# A minibinder for a Succinivibrio anti-sigma regulatory factor

The target is an anti-sigma regulatory factor (Ser/Thr protein kinase) from Succinivibrio.

Target sequence: MITVKLPAKIEQLENINEKLRAYMTGELEPLLMKTQLVVEELLANICNYAYDGKSGNAEFSVGVVTFDGEPYIRISFVDGGKPFNPFKEERDPHVKDSVESRPVGGLGIHFVKNMSNHYIYSRLKECNVVDIFIEAKGYSGNK

Starting binder: DDDDDEEFEVDEVELFINLGDPDDPRAESLARAAAAAFLSGRMKAKFNPDNFKITVEPVPDDDDDEKEFFVVVEPIN

Backbone model:
Amino acid sequence: MITVKLPAKIEQLENINEKLRAYMTGELEPLLMKTQLVVEELLANICNYAYDGKSGNAEFSVGVVTFDGEPYIRISFVDGGKPFNPFKEERDPHVKDSVESRPVGGLGIHFVKNMSNHYIYSRLKECNVVDIFIEAKGYSGNK
Amino acid sequence: DDDDDEEFEVDEVELFINLGDPDDPRAESLARAAAAAFLSGRMKAKFNPDNFKITVEPVPDDDDDEKEFFVVVEPIN
């Protein structure tokens, strides 16, 4: 499990991607590209919606967990911005007002939903917490 | 005036959970277990499940490929 706290800015994506490349080796390497794309979308959502243009932070985590007997990559983001559940419908009506406000990622939350086996959103202690679980099929941890 | 309203010594928590398989007959019990495990891991010694009521409601499904749940964890009393 790795955890890092960063400014909530899309430029931090490369910093996170470097940490993902270092972490996701061996049996996890086949999941690296998918994980990077999911991370990009989640970070973009925080940057665009959490702080209304003000400064703020994002806490990123990645690791392997077991749920119901199966191994998963767990991707986690925590931000201290306003309440925002990225998995609910109709949460950004203002995006239609300006094309210049489009997120850098551009893949949409439907991509995240389709790439994940499970996801959780919670508002906890004035923070948004988003967890994504991607099956790590064949991961042994012993190799 | 009586001011016996206890203001949030332990906060109510709301979770939005997807567990993947919409046809799994255990889906609601798994959502309940996932919420408890999530909170236990993040709240640690502050979360005692015996002190909380966990309510699970399916989100109305407009998408046959997903089963989403709205889970509310609130203090008993």
């Amino acid at each position: 499990m790795i955890t890092v706290k960063l400014p909530a800015k899309i430029e931090q994506l490369e910093n996170i991607n470097e940490k993902l490349r270092a972490y996701m080796t061996g049996e996890l390497e086949p999941l690296l590209m998918k994980t990077q794309l999911v991370v990009e979308e989640l970070l973009a959502n925080i940057c665009n919606y959490a702080y209304d243009g003000k400064s703020g932070n994002a806490e990123f985590s990645v690791g392997v967990v077991t749920f119901d007997g199966e191994p998963y990559i767990r991707i986690s983001f925590v931000d201290g911005g306003k309440p925002f559940n990225p998995f609910k419908e109709e949460r950004d009506p203002h995006v239609k007002d300006s094309v210049e406000s489009r997120p850098v990622g551009g893949l949409g939350i439907h991509f995240v939903k389709n790439m994940s086996n499970h996801y959780i959103y919670s508002r906890l202690k004035e923070c948004n917490v988003v967890d994504i679980f991607i099956e790590a099929k064949g991961y042994s941890g012993n190799k | 005036d009586d001011d016996d309203d206890e203001e949030f010594e332990v906060d109510e928590v709301e979770l939005f959970i997807n567990l993947g398989d919409p046809d799994d007959p255990r889906a609601e019990s798994l959502a309940r277990a996932a919420a408890a495990a999530f909170l236990s891991g993040r709240m640690k010694a502050k979360f005692n499940p015996d002190n909380f009521k966990i309510t699970v409601e399916p989100v109305p499904d407009d998408d046959d490929d997903e089963k989403e749940f709205f889970v509310v964890v609130e203090p008993i009393n």

Every structure and outcome we discuss here is a computed prediction, and none comes from an experiment.

## Helix position 42 and the N-terminal loop

We begin with R42S, in the binder's first helix. R42 forms a salt bridge with the target's D131, hydrogen-bonds to S76 and rests against L124 and V129, although it also lies near the like charge of R74. If the binder undergoes this substitution, its complex with the target is predicted to form far less readily.

The variant has no reliable docked arrangement for us to inspect. Serine is probably too short to reach the arginine's polar partners or cover the nonpolar surface beside them. We keep R42.

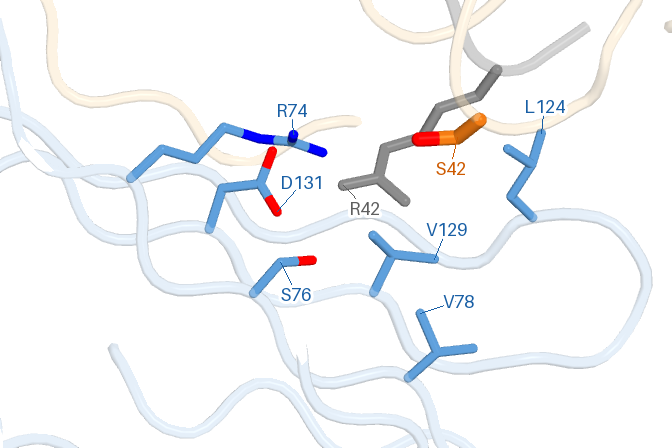
R42S laid onto the earlier design's pose near target R74, S76, V78, L124, V129 and D131, with the old side chain gray, the new one orange and the target's residues blue. Throughout, dashed lines are the polar contacts of just the one model drawn; the text goes by what most predictions agree on, which may be fewer bonds.

Next comes E6I, in the binder's acidic N-terminal loop, where the glutamate makes no lasting contact with the target. This variant's predicted engagement with the target intensifies.

The isoleucine makes no lasting contact either, so the interface does not explain the gain. E6I joins the parent sequence, the best design so far, on which each new variant is built.

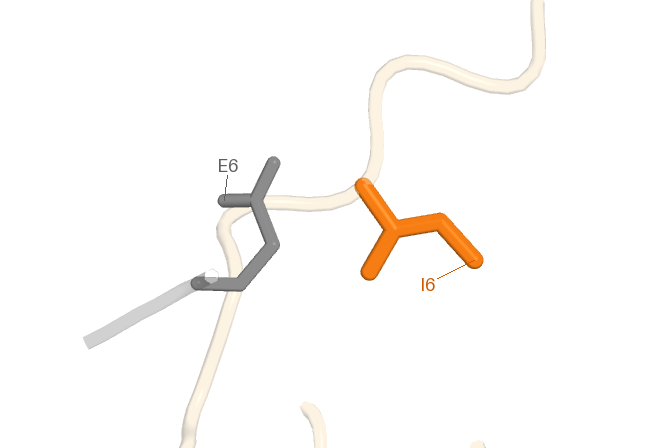
E6I, with the old binder laid onto the new pose and no target residue close enough to draw.

## The strand and helix against the target's sheet

Now we make three substitutions together: I17T, A34M and E66M. I17, in the binder's first strand, lies against the target's I120, and A34, in the helix, touches F67. The binder's loop residue E66 forms a salt bridge with target K113 and a hydrogen bond with Y119. Computed against the parent sequence, the outcome is strongly negative for binding.

No dependable pose emerges. Threonine offers less nonpolar surface than isoleucine, methionine at 34 needs more room, and methionine at 66 cannot form a salt bridge. Any of these could matter, and all three are dropped.

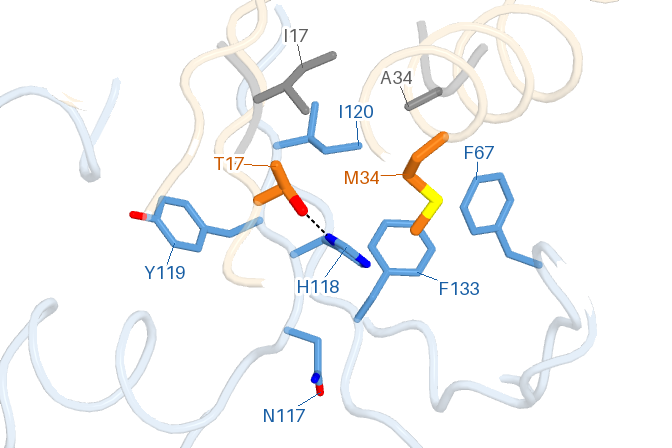
A34M and I17T, shown with target F67, N117, H118, Y119, I120 and F133.

Farther along the binder's helix we try A37I. The alanine here has no persistent partner on the target. In the prediction, the A37I variant looks like a better binder than the parent sequence.

I37 settles against the target's F67 and F133, and its backbone hydrogen-bonds to R74. Elsewhere, binder N18 gains a backbone hydrogen bond to target H118. The larger side chain probably fills space beside two aromatic rings that alanine cannot reach. We carry A37I forward.

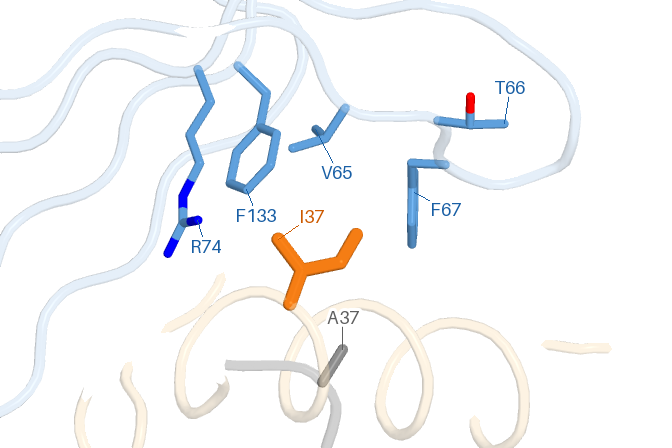
A37I, shown with target V65, T66, F67, R74 and F133.

## The helix near the target's R74

One helical turn on is G41E, which replaces a binder glycine that has no regular contact with the target. The prediction is a probable impairment, and a large one.

E41 does form a salt bridge with the target's R74, and binder L15 picks up contact with S122. But binder L30 loses the target's F67 and D68, and N18 loses its hydrogen bond to H118. Accommodating the glutamate in this parent may shift the binder at a cost the new ion pair does not repay. G41 stays.

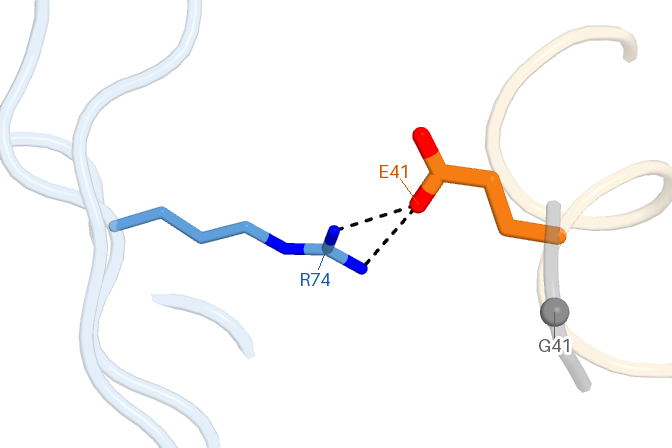
G41E, shown with target R74.

We return to the neighboring position with R42L. The binder's arginine still pairs with target D131, hydrogen-bonds to S76 and touches V129, with R74 nearby. With leucine in its place, the complex is expected to form much less readily.

The model cannot place this variant with confidence. Leucine has bulk but no hydrogen-bonding group, so it would leave the target's S76 and D131 without their partner. Taken with the serine result, this suggests that the site needs both reach and polarity. The parent sequence is unchanged.

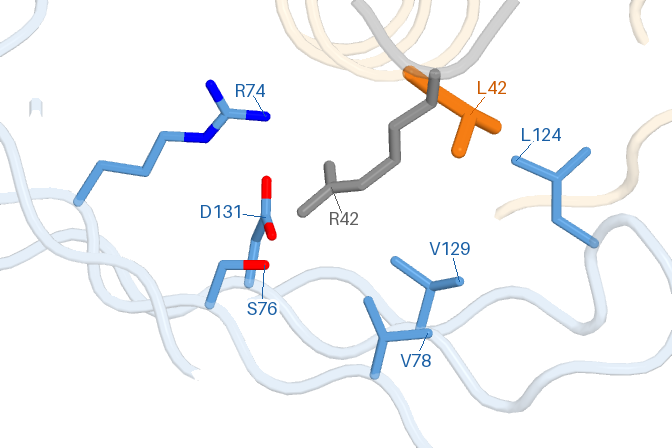
R42L laid onto the earlier design's pose near target R74, S76, V78, L124, V129 and D131.

## The end of the strand and the aromatic patch

The next variant combines G20K and A34L. G20, in the loop after the binder's first strand, only grazes the target's N117 and H118, while A34 touches F67. The variant's modelled engagement with the target likely intensifies.

K20 lies against target N117 and makes a backbone-to-backbone hydrogen bond with it. L34 keeps F67 and also reaches H118 and F133. Around them, binder L15 gains contact with target I120 and L19 with H118. Binder N18 and L19 give up backbone hydrogen bonds to H118, and F16 loses target F87.

A longer strand pairing and a better-filled aromatic patch are both plausible reasons, and we cannot divide the credit. We do learn that position 34 has room for more than alanine. Both substitutions enter the parent sequence.

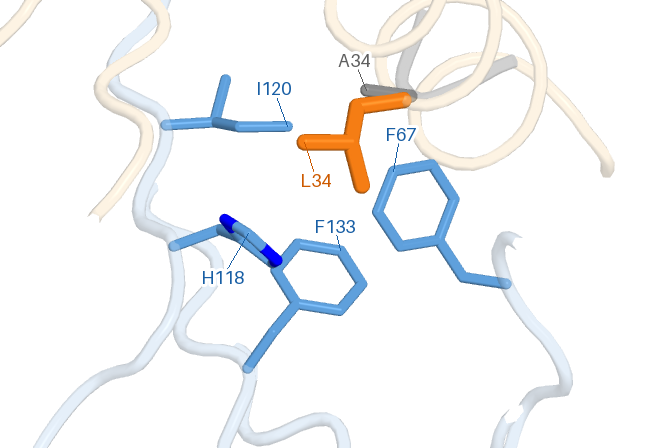
A34L, shown with target F67, H118, I120 and F133.

## The polar patch around R74, S76 and D131

On this new parent we try G41E again, with the binder's glycine still lacking a steady partner. The computed outcome against the parent sequence is essentially flat for binding.

E41 both lies along the target's R74 and forms a salt bridge with it, while binder L30 and A33 lose contact with F67. Gain and loss may roughly cancel. The same substitution was very costly before, so its effect appears to depend on the surrounding sequence, perhaps on how firmly the helix is seated. It is not adopted here.

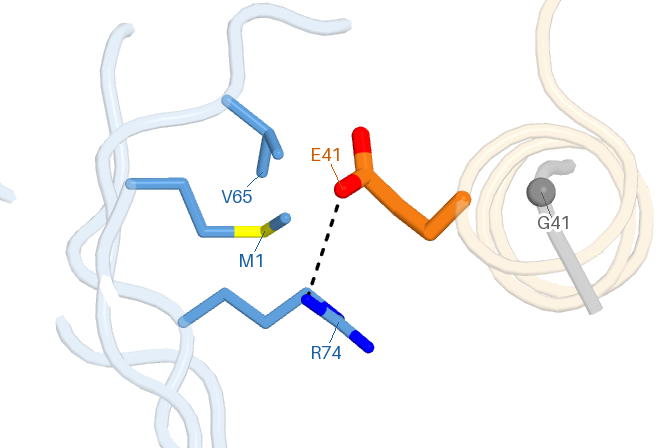
G41E, shown with target M1, V65 and R74.

Now consider R42Q. Binder R42 has the same target partners, D131, S76 and V129, and the same like-charged neighbor, R74. As modelled, this variant looks like neither a better nor a worse binder than the parent sequence.

Q42 keeps the hydrogen bond to target S76 and rests on L124 and V129. The salt bridge is gone, but so is the positive charge beside R74. In this background, a neutral polar side chain of sufficient length seems to be enough. With nothing gained, R42 remains.

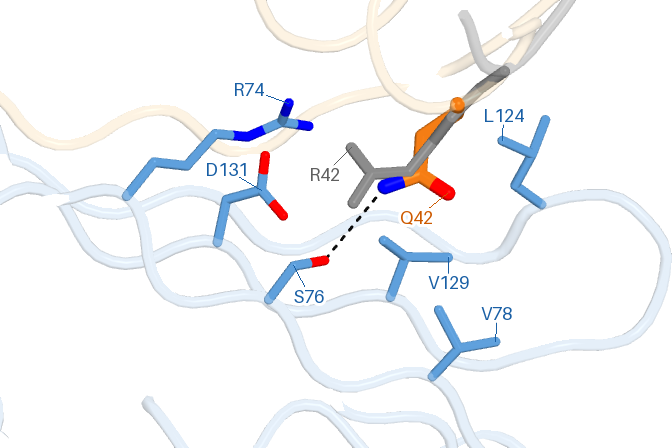
R42Q, shown with target R74, S76, V78, L124, V129 and D131.

## The target's Y119 and I120

Back in the binder's first strand, L15E replaces a leucine that sits against the target's I120. The computed verdict is a probable, and severe, impairment.

E15 still touches I120, and contacts even appear elsewhere: binder F16 with target F87, L34 with I120, and R42 with L124. Those additions do not explain the decline. The likely problem is chemical, since a carboxylate held against a nonpolar side chain gives up water without finding a polar partner. We keep the leucine.

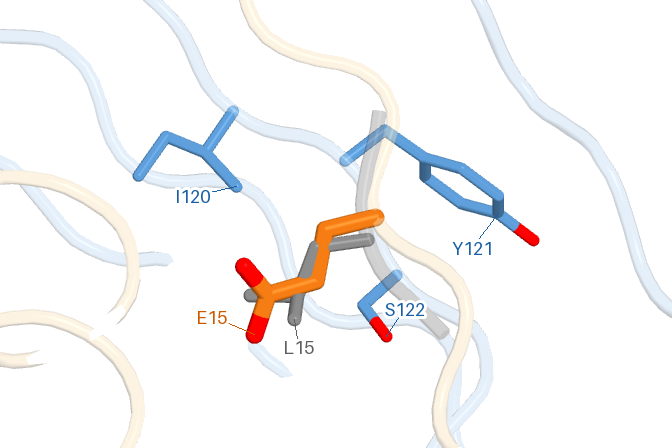
L15E, shown with target I120, Y121 and S122.

E66S shortens a binder loop residue that, in the current parent, hydrogen-bonds to the target's Y119. If the binder undergoes this substitution, the complex is predicted to form about as readily as before.

S66 only brushes Y119. Binder N18 now hydrogen-bonds to that tyrosine, and binder F8 meets target L124. The glutamate's hydrogen bond therefore seems replaceable, though the variant offers no advantage and is set aside.

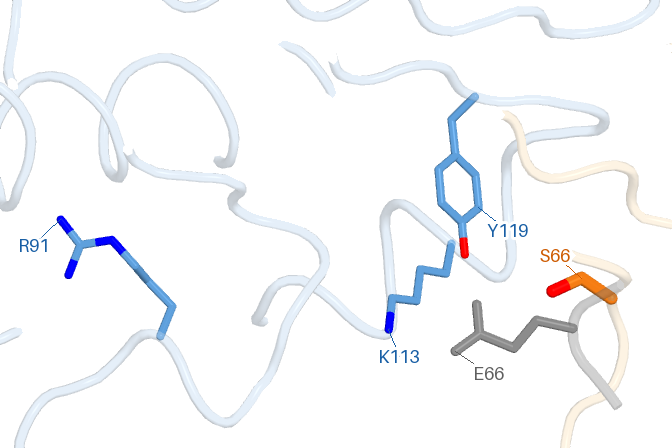
E66S, shown with target R91, K113 and Y119.

Then we pair I17K with E66F, changing the binder residues that touch target I120 and hydrogen-bond to Y119, respectively. The variant's predicted engagement with the target fades sharply.

There is no trustworthy pose. Both variants that make position 17 more polar fare badly, and position 66 tolerates serine, so suspicion falls on the loss of I17. However, both also put a large nonpolar residue at 66, and I17 is never changed alone. Neither substitution is kept.

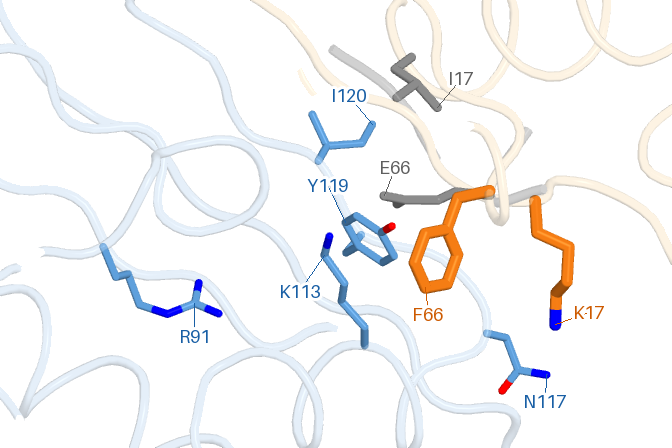
E66F and I17K, shown with target R91, K113, N117, Y119 and I120.

## The helix from D68 to D131

Here we change three residues of the binder's helix, with L30K, G41E and R42H. L30 lies against the target's F67 and D68, and G41 has no stable contact. R42 engages S76, V129 and D131, close to R74. Computed against the parent sequence, the outcome is positive for binding.

K30 keeps both of the leucine's contacts and adds a salt bridge to target D68. E41 lies against R74 and pairs with its charge. H42 hydrogen-bonds to S76 and D131 and touches V129. Elsewhere, binder K20 gains a hydrogen bond to the backbone of target K113.

The chemistry looks complementary. Lysine offers a nonpolar stem to F67 and a charged tip to D68, while histidine keeps polar contacts without arginine's full positive charge beside R74. Since G41E alone gives no gain on this parent, the benefit presumably comes from the other substitutions or from the combination. All three are carried forward.

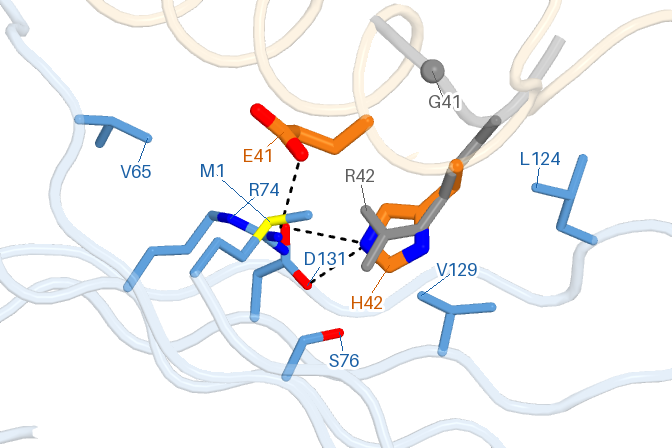
R42H and G41E, shown with target M1, V65, R74, S76, L124, V129 and D131.

## The margins of the interface

V72T alters the binder's third strand, at a valine with no sustained target contact. In the model, this variant looks no better and no worse a binder than the parent sequence.

T72 also stays clear of the target, although binder K30 loses some packing against target D68. Threonine resembles valine in shape and also suits strands, which may be why so little changes. V72 stays.

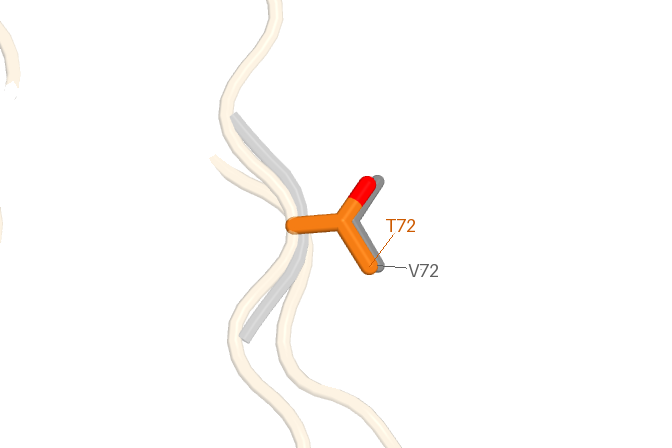
V72T, with no target residue close enough to draw.

A33G removes a methyl group of the binder's helix that touches the target's F67. The prediction is a probable wash.

G33 makes only glancing contact with the ring. Binder K30, L34 and I37 also cover F67, so the methyl probably contributes little. We retain the alanine.

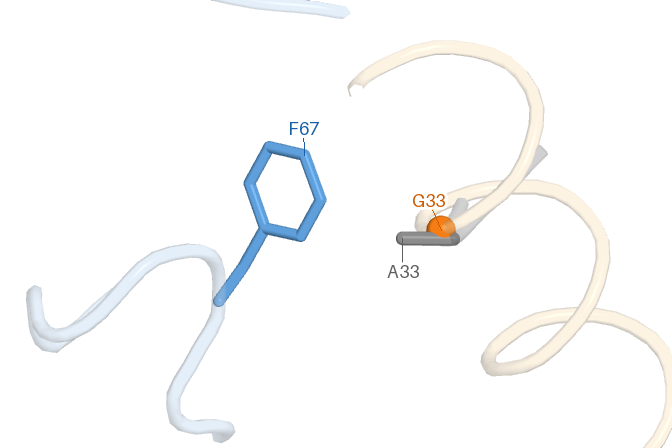
A33G, shown with target F67.

D5A takes a charge from the binder's N-terminal loop, where the aspartate has no consistent target partner. With this substitution, the complex is expected to form about as readily as the parent's.

A5 finds no partner either, which fits a position outside the interface. The parent sequence stands.

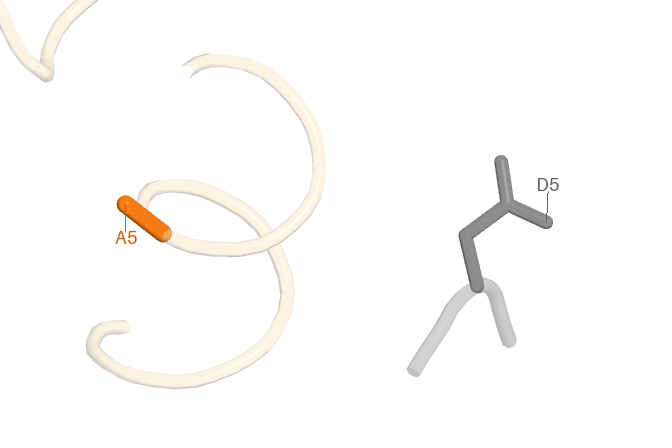
D5A, with the old binder laid onto the new pose and no target residue close enough to draw.

## What the target wants from a binder

The best design overall carries E6I, G20K, L30K, A34L, A37I, G41E and R42H. It is predicted to bind far better than the starting design, and its interface is modelled with confidence.

Final binder: DDDDDIEFEVDEVELFINLKDPDDPRAESKARALAAIFLSEHMKAKFNPDNFKITVEPVPDDDDDEKEFFVVVEPIN

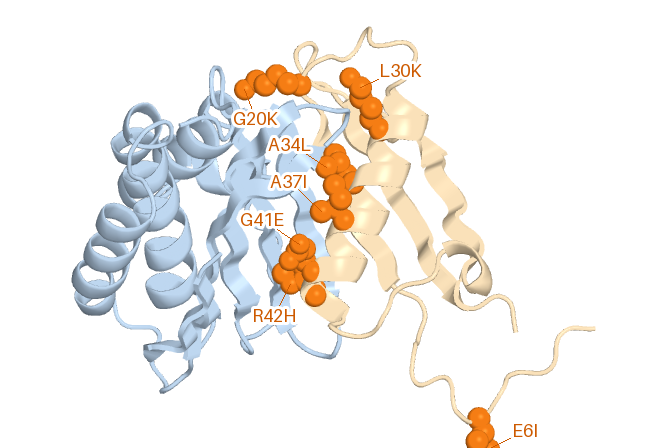
The whole final complex, with the target pale blue, the binder pale orange and the side chains that differ from the start as orange spheres.

The predictions favor a binder strand that pairs with the edge of the target's sheet, with backbone hydrogen bonds from binder F16, N18 and K20 to target Y121, Y119 and N117. Nonpolar side chains suit the face toward target I120, most clearly at binder position 15 and probably at 17.

Along the binder's helix, they favor substantial hydrophobic residues. L34 and I37 cover the target's F67 and F133, while F38, never varied here, lies on I120, S122, V129 and D131. Position 42 appears to need a polar side chain long enough to hydrogen-bond to target S76, as arginine, glutamine and histidine all do. At the rim, the favored design sets binder R26 and K30 against target D68, and E41 against R74, although E41 appears in an improved variant only alongside K30 and H42. Binder positions 5, 33, 66 and 72 each tolerate the smaller or similar-sized residue tried alone.

The predictions argue against placing charge on the target's I120, against a very short or purely nonpolar residue at binder position 42, and against adding a salt bridge at the expense of packing on the target's F67.